An aspartate in a surface loop stood at the centre of this site, with further acidic residues nearby and a hydrophobic patch to one side. The target was a TLDc domain-containing protein from Coregonus, possibly a single domain of it, and the binder was a 119-residue nanobody. Nothing was measured in a lab: the structures were predicted, and each effect was judged from a model's score for the interface.

Target sequence: MGGMDCSTSTLTVIRDNYGQVFGAFCPTTLRISLSYYGTGHTFLFSFSPQLQVYEWKFSNSFFVKGSPDYLAFGGGGGLFGLWLDDGLIHGRSQRCDTFDNDVLSSSDDFLINDLEVWAIS

Starting nanobody: QVQLVESGGGLVQPGGSLRLSCAASGFTISDYGMYWVRQAPGKGPEWLSHMLKGSGTTKYTDSVKGRFTISRDNAKNTLYLQMNSLKPDDTAVYYCVAGTWLSLGVRYWGQGTQVTVSS

Predicted structure:
């Protein structure tokens, strides 16, 4: 079971190899799924260079996707707002339709130095 | 006890080849995303190659594509990196890394093996 209770909101916080801090909030647990899930209360955030919050732009419903090969937040057009690989070692961030976000890290590709996942009920 | 032990590093001339091994114990490598990462002196870590847990698809950073090959032997619970056409810029400590997002951030790192490419 994806390691979380089914009614729990999840806050994912990353510090990458550039020292940048960013992440995602989703109103559900993180789990394996064949399709996107979550709600429009999902958002991305970055503290770099200053606090920015990227909320739903009502463009699509591509909030969270969990596959055996990756965990992603936000989508559209083959791009992901925040993409984390299967081992939480490598990540990507690109502007996606869901959140119209800036790239969250200093680069599209980053390594994950520290990662925290907080369950919020 | 979970452990990743790299071996096969050493001194090699430019243009040479090495095969790195990463022996895993305490877990089954096919259940994890498996990676090679290197760190040159005075530089940050550089992701090189990744074998995805689910599909087994292999990925490489541009600087090693065509020269390096990641592979695994599930029966021996061992990951490999075949490195060909080595350049002085490949000099670094090479690390084997294992992880899965289902364990919510638990990641295992080896101690690394030194590769030095020099005349």
């Amino acid at each position: 079971m994806g390691g979380m209770d089914c009614s729990t909101s999840t806050l994912t916080v990353i510090r990458d190899n550039y020292g940048q801090v960013f992440g995602a909030f989703c109103p559900t647990t993180l789990r394996i799924s064949l399709s996107y899930y979550g709600t429009g209360h999902t958002f991305l955030f970055s503290f770099s260079p200053q606090l920015q919050v990227y909320e739903w732009k009502f463009s699509n419903s591509f909030f969270v996707k969990g596959s055996p090969d990756y965990l992603a937040f936000g989508g559209g057009g083959g791009l992901f707002g925040l993409w984390l690989d299967d081992g939480l070692i490598h990540g990507r961030s690109q502007r996606c339709d869901t959140f119209d976000n800036d790239v969250l890290s200093s680069s599209d590709d980053f390594l994950i130095n520290d990662l925290e996942v907080w369950a919020i009920s | 006890q979970v452990q990743l032990v790299e071996s096969g590093g050493g001194l090699v001339q430019p243009g040479g080849s090495l095969r790195l091994s990463c022996a895993a114990s305490g877990f089954t490598i096919s259940d994890y995303g498996m990676y090679w990462v290197r760190q040159a002196p005075g530089k940050g870590p550089e992701w090189l190659s990744h074998m995805l847990k689910g599909s087994g698809t292999t990925k490489y950073t541009d600087s090693v594509k065509g020269r390096f090959t990641i592979s695994r032997d599930n029966a021996k619970n061992t990951l490999y990196l075949q490195m060909n056409s080595l350049k002085p810029d490949d000099t670094a400590v090479y690390y084997c890394v294992a992880g899965t997002w289902l364990s919510l951030g638990v990641r295992y790192w080896g101690q690394g093996t030194q590769v030095t490419v020099s005349s």

Residues are numbered sequentially along each chain, not by an antibody scheme. That central aspartate, the target's Asp86, began with hydrogen bonds to the nanobody's Tyr35, His50, Lys53 and Trp101. Every step altered the nanobody and was compared with the parent, meaning the best design up to then.

The first step put phenylalanine in place of Tyr35 in CDR1 and asparagine in place of Ser55 in CDR2. The tyrosine had hydrogen-bonded to the target's Asp85, Asp86 and Gly87 backbone while lying against Ile89, and the serine had bonded to Asp69. The variant scored below the parent and had no reliable pose. Losing the tyrosine hydroxyl could explain this, though either substitution may have contributed.

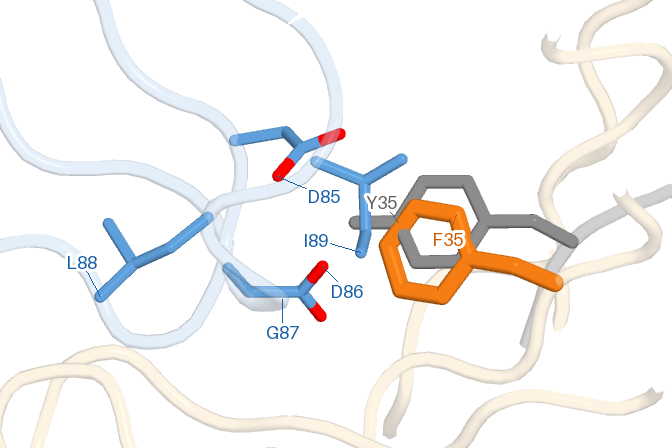
Phenylalanine (orange) in place of Tyr35 (gray), with target residues Asp85 to Ile89 in blue. Throughout, dashed lines are the polar contacts of just the one model drawn; the description keeps to bonds found in a majority of the models.

Next, CDR3 received glutamine in place of Gly99 and arginine in place of Trp101. The glycine had only grazed the target's Asp86 and Gly87. The tryptophan had nestled among Leu30, Ile32, Tyr70, Leu71 and Leu88, bonding to the backbones of Ser67, Tyr70 and Asp86. This design came out far behind in the prediction and could not be placed with confidence. A charge probably suited that greasy pocket poorly, and the glutamine may have added crowding.

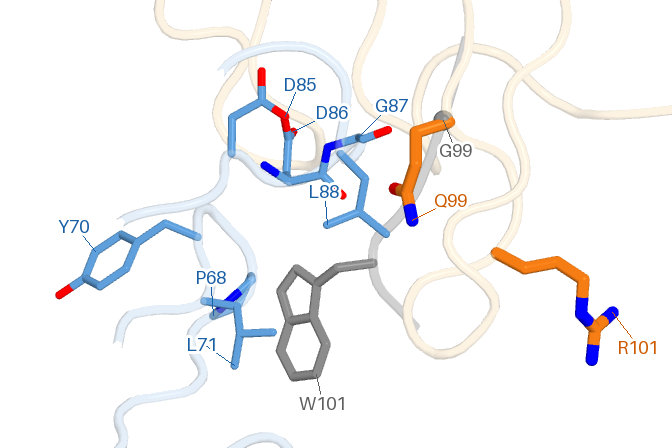
Arg101 and Gln99 laid onto the parent's pose, near target Tyr70, Leu71, Asp86 and Leu88.

Histidine in place of Tyr35, the partner of both loop aspartates, was paired with arginine in place of Gly105, which skimmed the target's Leu88 and Leu115 from CDR3. The pair was inferior by the score, with an uncertain pose. Histidine may have been too short for the tyrosine's bonds, or arginine too bulky beside the leucines.

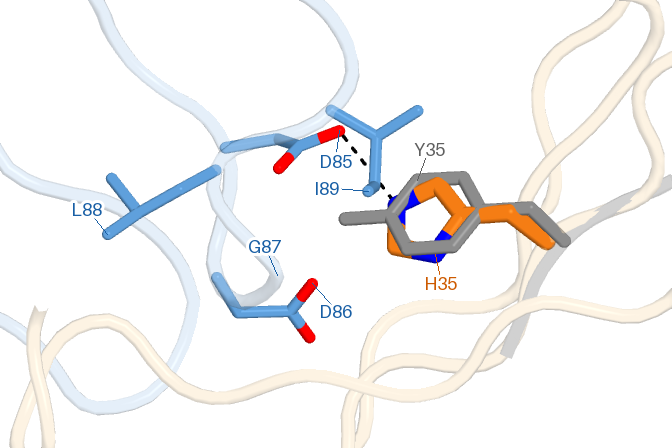
Histidine in place of Tyr35, beside target Asp85 to Ile89.

Valine in place of Tyr35 then changed that contact with the target's Asp85, Asp86 and Gly87 on its own. By the model, this nanobody was less likely to bind. No dependable pose emerged, presumably because a small nonpolar side chain could neither reach the aspartates nor bond to them.

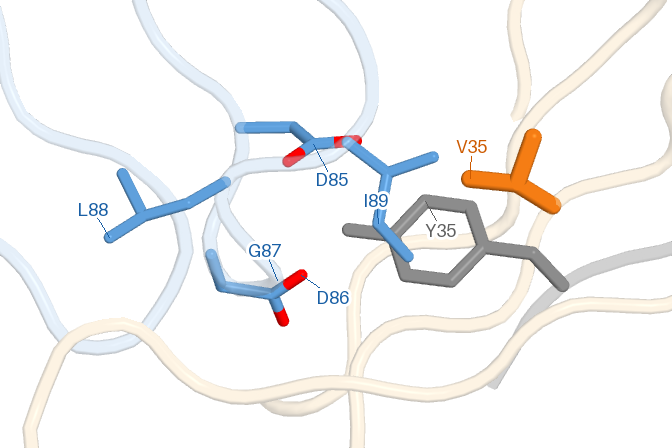
Valine in place of Tyr35, with target Asp85 to Ile89.

Isoleucine in place of Tyr35 followed, replacing the ring that rested on the target's Gly87 and Ile89. It scored below the parent, and its placement was doubtful. An extra carbon apparently did not make up for the missing ring and hydroxyl.

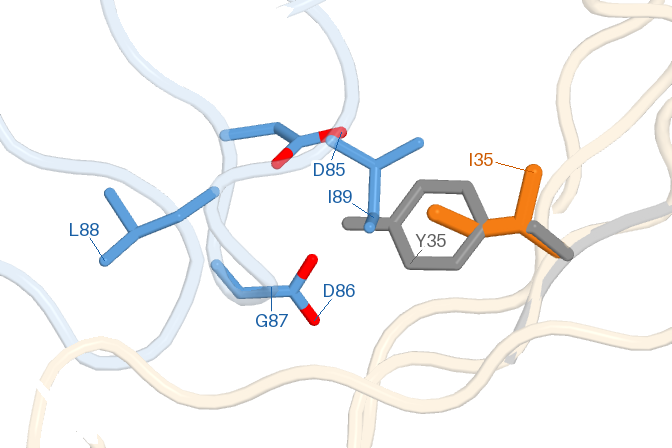
Ile35 laid onto the parent's pose, against target Asp85 to Ile89.

The sixth step put proline in place of Gly105 and phenylalanine in place of Arg107. The glycine had made little contact, whereas the CDR3 arginine had bonded to the target backbone at Leu88, Ile112 and Asn113 and leaned on Ile89. The result was far inferior by the score and lacked a credible pose. Proline may have distorted the loop, or the rigid phenyl ring may have fitted badly.

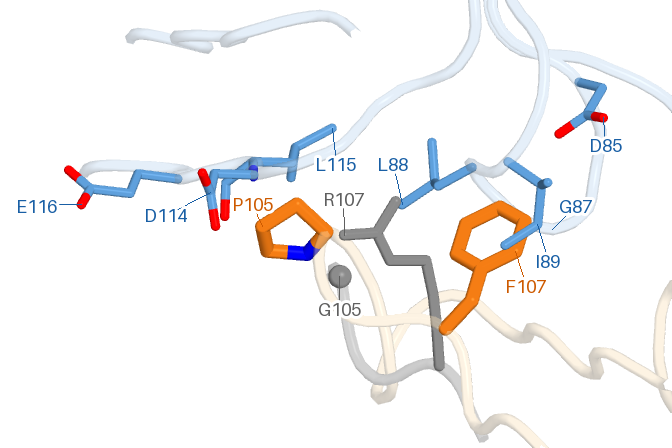
Phe107 and Pro105 laid onto the parent's pose, near target Leu88, Ile89 and Leu115.

Asparagine in place of Gly33 in CDR1 came with leucine in place of Gly99. Both glycines had brushed the target's Asp86. The variant fell far behind in the prediction, with no trustworthy pose. One or both positions likely had no room for a side chain.

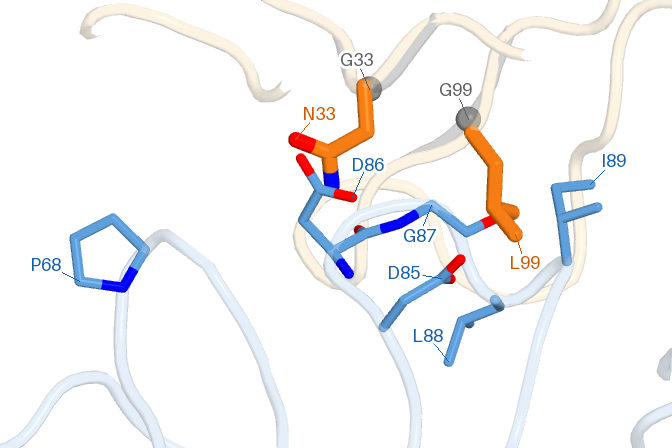
Asn33 and Leu99 laid onto the parent's pose, near target Asp85, Asp86 and Gly87.

Arginine in place of Ser55 and glutamine in place of Arg107 altered the residues bonded to the target's Asp69 and to its backbone at Leu88, Ile112 and Asn113. The model rated this design less likely to bind and settled on no firm pose. A positive charge near Asp69 was evidently not enough to help this pair, but the two effects could not be separated.

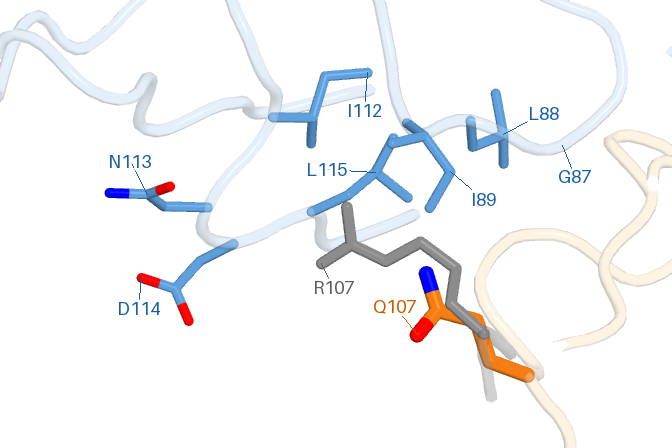
Glutamine in place of Arg107, beside target Leu88, Ile89, Ile112 and Asn113.

The ninth step put serine in place of Gly105, at the fringe of the target's Leu88 and Leu115. It came out ahead in the prediction and became the parent. The serine made no lasting target contact, but framework Trp47 now met Ile89, while Arg107 stopped leaning on Leu88. The contacts did not clearly explain the gain, which may have come from a steadier CDR3.

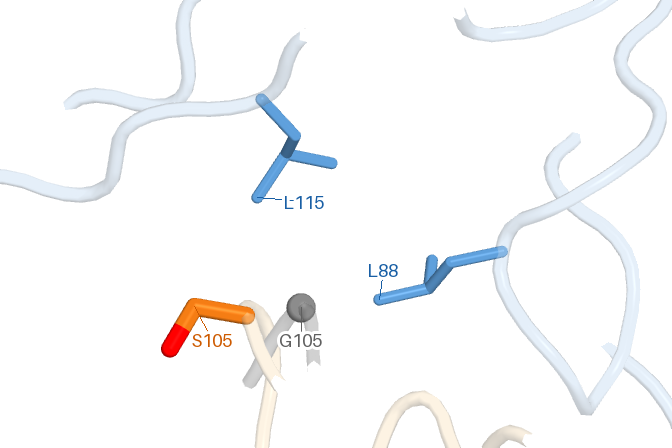
Serine in place of Gly105, near target Leu88 and Leu115.

On this parent, asparagine in place of Gly33 was combined with threonine in place of Tyr35, changing a glancing contact with the target's Asp86 and the bonds to Asp85, Asp86 and Gly87. The combination scored far below the parent and had no reliable pose. Threonine's hydroxyl probably sat too near the backbone to stand in for tyrosine's, and asparagine may have crowded the loop.

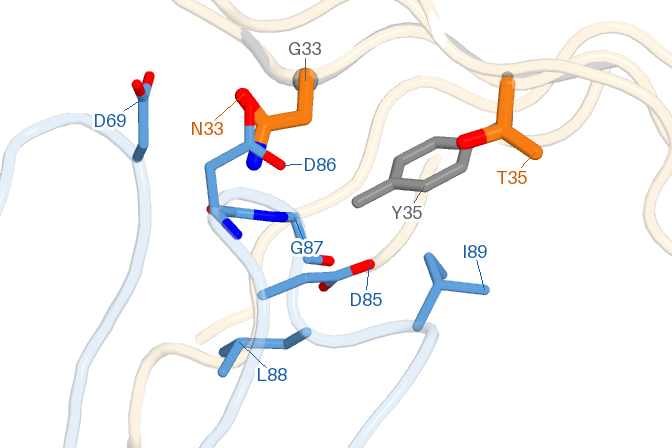
Thr35 and Asn33 laid onto the parent's pose, near target Asp69 and Asp85 to Ile89.

Lysine in place of Tyr35 was tried with leucine in place of Lys53. Both old residues had engaged the target's Asp86, the CDR2 lysine through packing and a backbone hydrogen bond. This design was much less likely to bind, by the model, and its pose was unresolved. A flexible amine may have been a poor replacement for the tyrosine, while the leucine removed a positive charge beside an acidic surface.

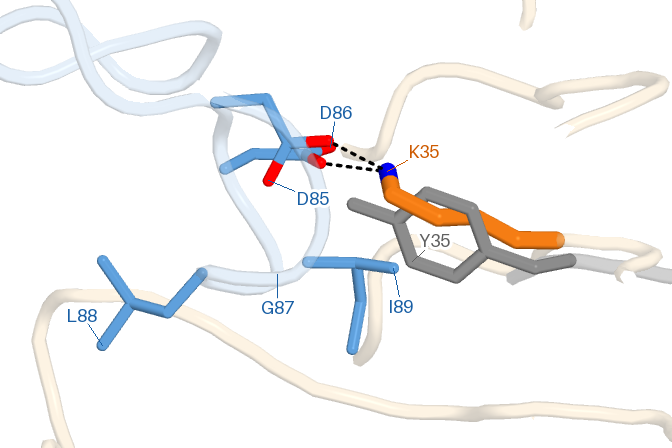
Lysine in place of Tyr35, facing target Asp85 to Ile89.

Leucine in place of Tyr35 was then made alone, at the same contact with the target's aspartates, Gly87 and Ile89. It was far inferior by the score, with no convincing pose. As with valine and isoleucine, hydrophobicity alone seemed insufficient here.

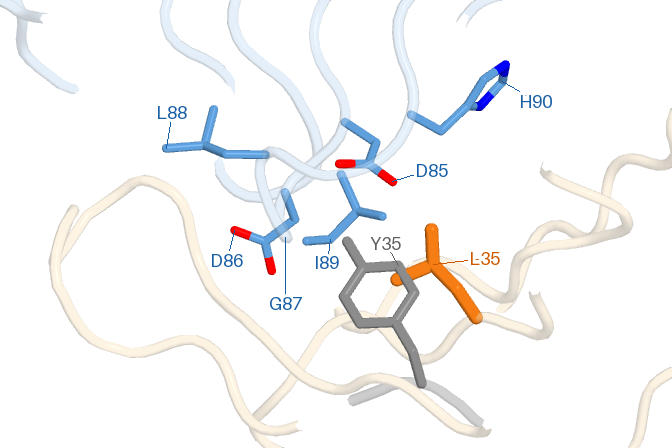
Leucine in place of Tyr35, with target Asp85 to His90.

The thirteenth step put proline in place of Leu104, which lay on the target's Val117, and leucine in place of Arg107, which still made its backbone bonds and touched Ile89 and Ile112. The pair was superior by the score, and both substitutions were carried forward. Pro104 kept the Val117 contact, while Leu107 retained only Ile89, so the arginine's bonds were dispensable in this setting. Proline may have stiffened CDR3, or leucine may have suited the nonpolar Ile89; neither was tested alone.

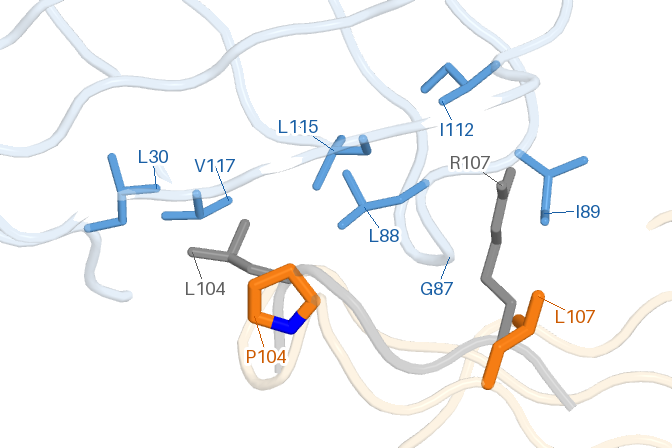
Leu107 and Pro104 in place of arginine and leucine, near target Ile89, Ile112 and Val117.

Serine in place of Gly99 added a small side chain where the glycine had scarcely met the target's Asp86 and Gly87. It scored far below the parent. The serine rested on Gly87 and bonded to its backbone, but Trp47 lost a contact with Leu111 and Leu107 lost Ile89. Even this much bulk seemed to shift the nanobody off its hydrophobic contacts.

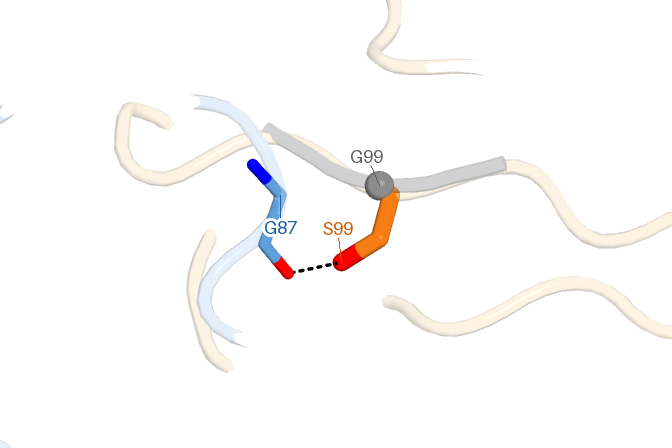
Serine in place of Gly99, beside target Gly87.

Glutamate in place of Gly33, at the edge of the target's Asp86, came next. The prediction put it far behind and offered no secure pose. Crowding would fit this and both asparagine variants, and repulsion from the aspartate may have added to it.

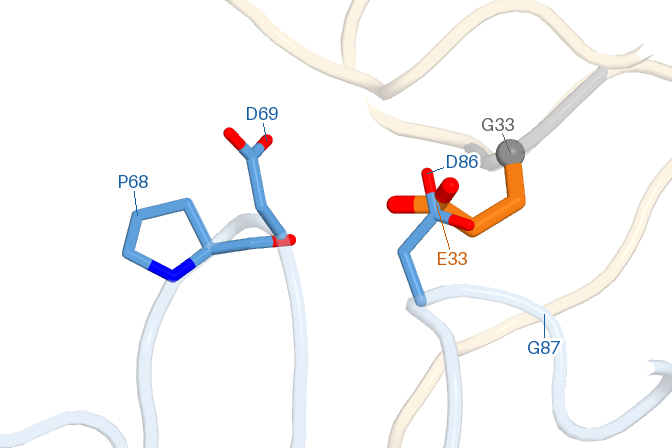
Glu33 laid onto the parent's pose, near target Pro68, Asp69, Asp86 and Gly87.

Serine in place of Thr100 trimmed a CDR3 residue that lightly touched the target's Asp86, Gly87 and Leu88. It was inferior by the score. The same faint contacts remained, so they did not account for the loss; perhaps the branched threonine helped shape the loop.

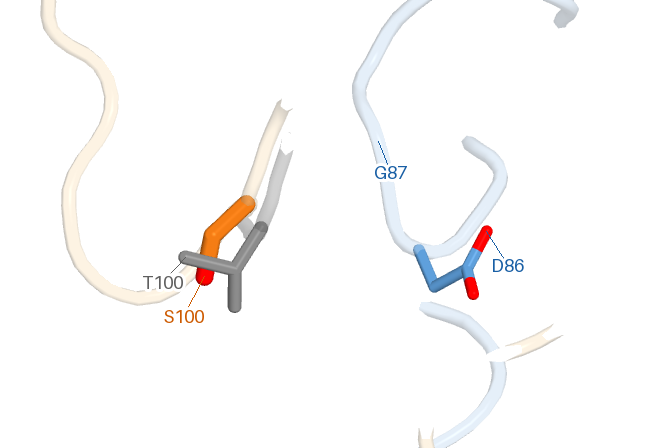
Serine in place of Thr100, near target Asp86 and Gly87.

Methionine in place of Leu52 changed a CDR2 residue that had rested only on the target's Asp69. It came out far ahead in the prediction and became the parent. Met52 kept Asp69 and also reached Trp83 and Asp86, although Lys53 gave up its packing against Asp86. The longer, flexible side chain probably filled space that leucine could not, bringing a polarizable sulfur toward the aromatic ring.

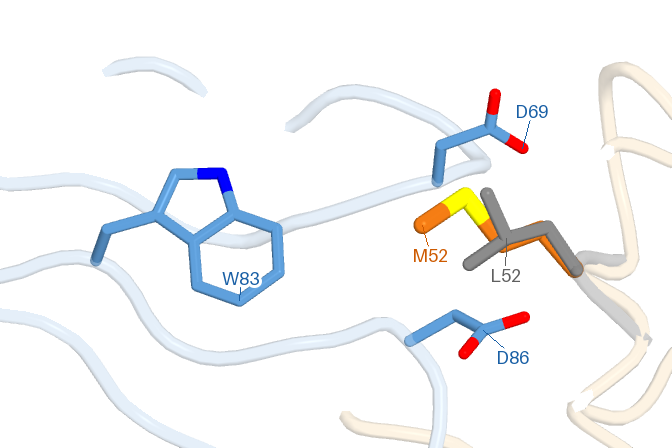
Methionine in place of Leu52, among target Asp69, Trp83 and Asp86.

Isoleucine in place of Trp101 altered the residue enclosed by the target's Leu30, Ile32, Tyr70, Leu71 and Leu88. The model judged it much less likely to bind and found no dependable pose. Isoleucine likely left the pocket underfilled, and it had no ring nitrogen to bond with the target's backbone.

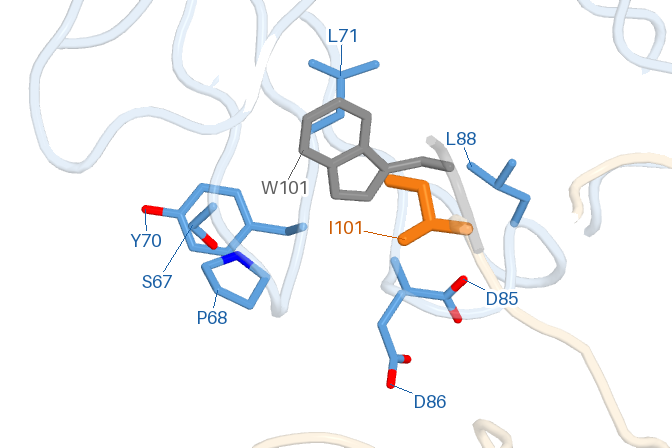
Isoleucine in place of Trp101, near target Ser67, Tyr70, Leu71 and Leu88.

The best design overall was the one from step 17, carrying Met52, Pro104, Ser105 and Leu107. It scored far above the starting nanobody, and its interface was predicted with confidence.

Final nanobody: QVQLVESGGGLVQPGGSLRLSCAASGFTISDYGMYWVRQAPGKGPEWLSHMMKGSGTTKYTDSVKGRFTISRDNAKNTLYLQMNSLKPDDTAVYYCVAGTWLSPSVLYWGQGTQVTVSS

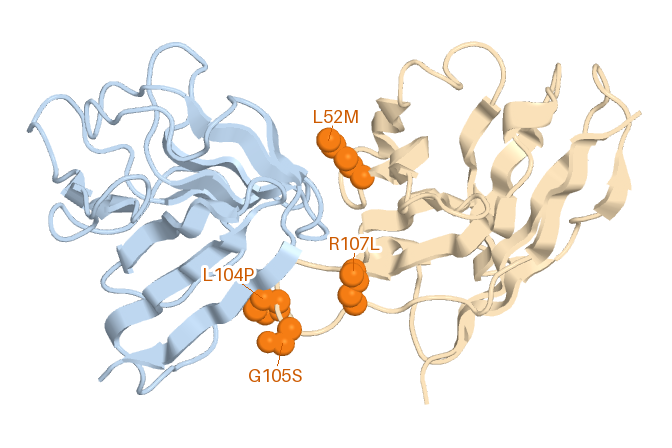
The final complex, with the target pale blue, the nanobody pale orange and the side chains that differ from the start as orange spheres.

For this target, the predictions favored two aromatic anchors on the binder, each able to donate a hydrogen bond: Tyr35 against the target's Asp85, Asp86 and Gly87, and Trp101 in the pocket by Tyr70 and Leu71. They also favored a long, flexible methionine at binder position 52, reaching the target's Trp83. His50 and the Lys53 backbone held the target's Asp86, and Gly54 and Ser55 held Asp69, though none of these four was changed in isolation. In CDR3, the model preferred threonine at 100, serine at 105, and Pro104 together with Leu107 over the target's Val117 and Ile89. It argued against aliphatic replacements for either anchor and against side chains at the binder's Gly33 or Gly99, where even a new hydrogen bond came with a large predicted loss.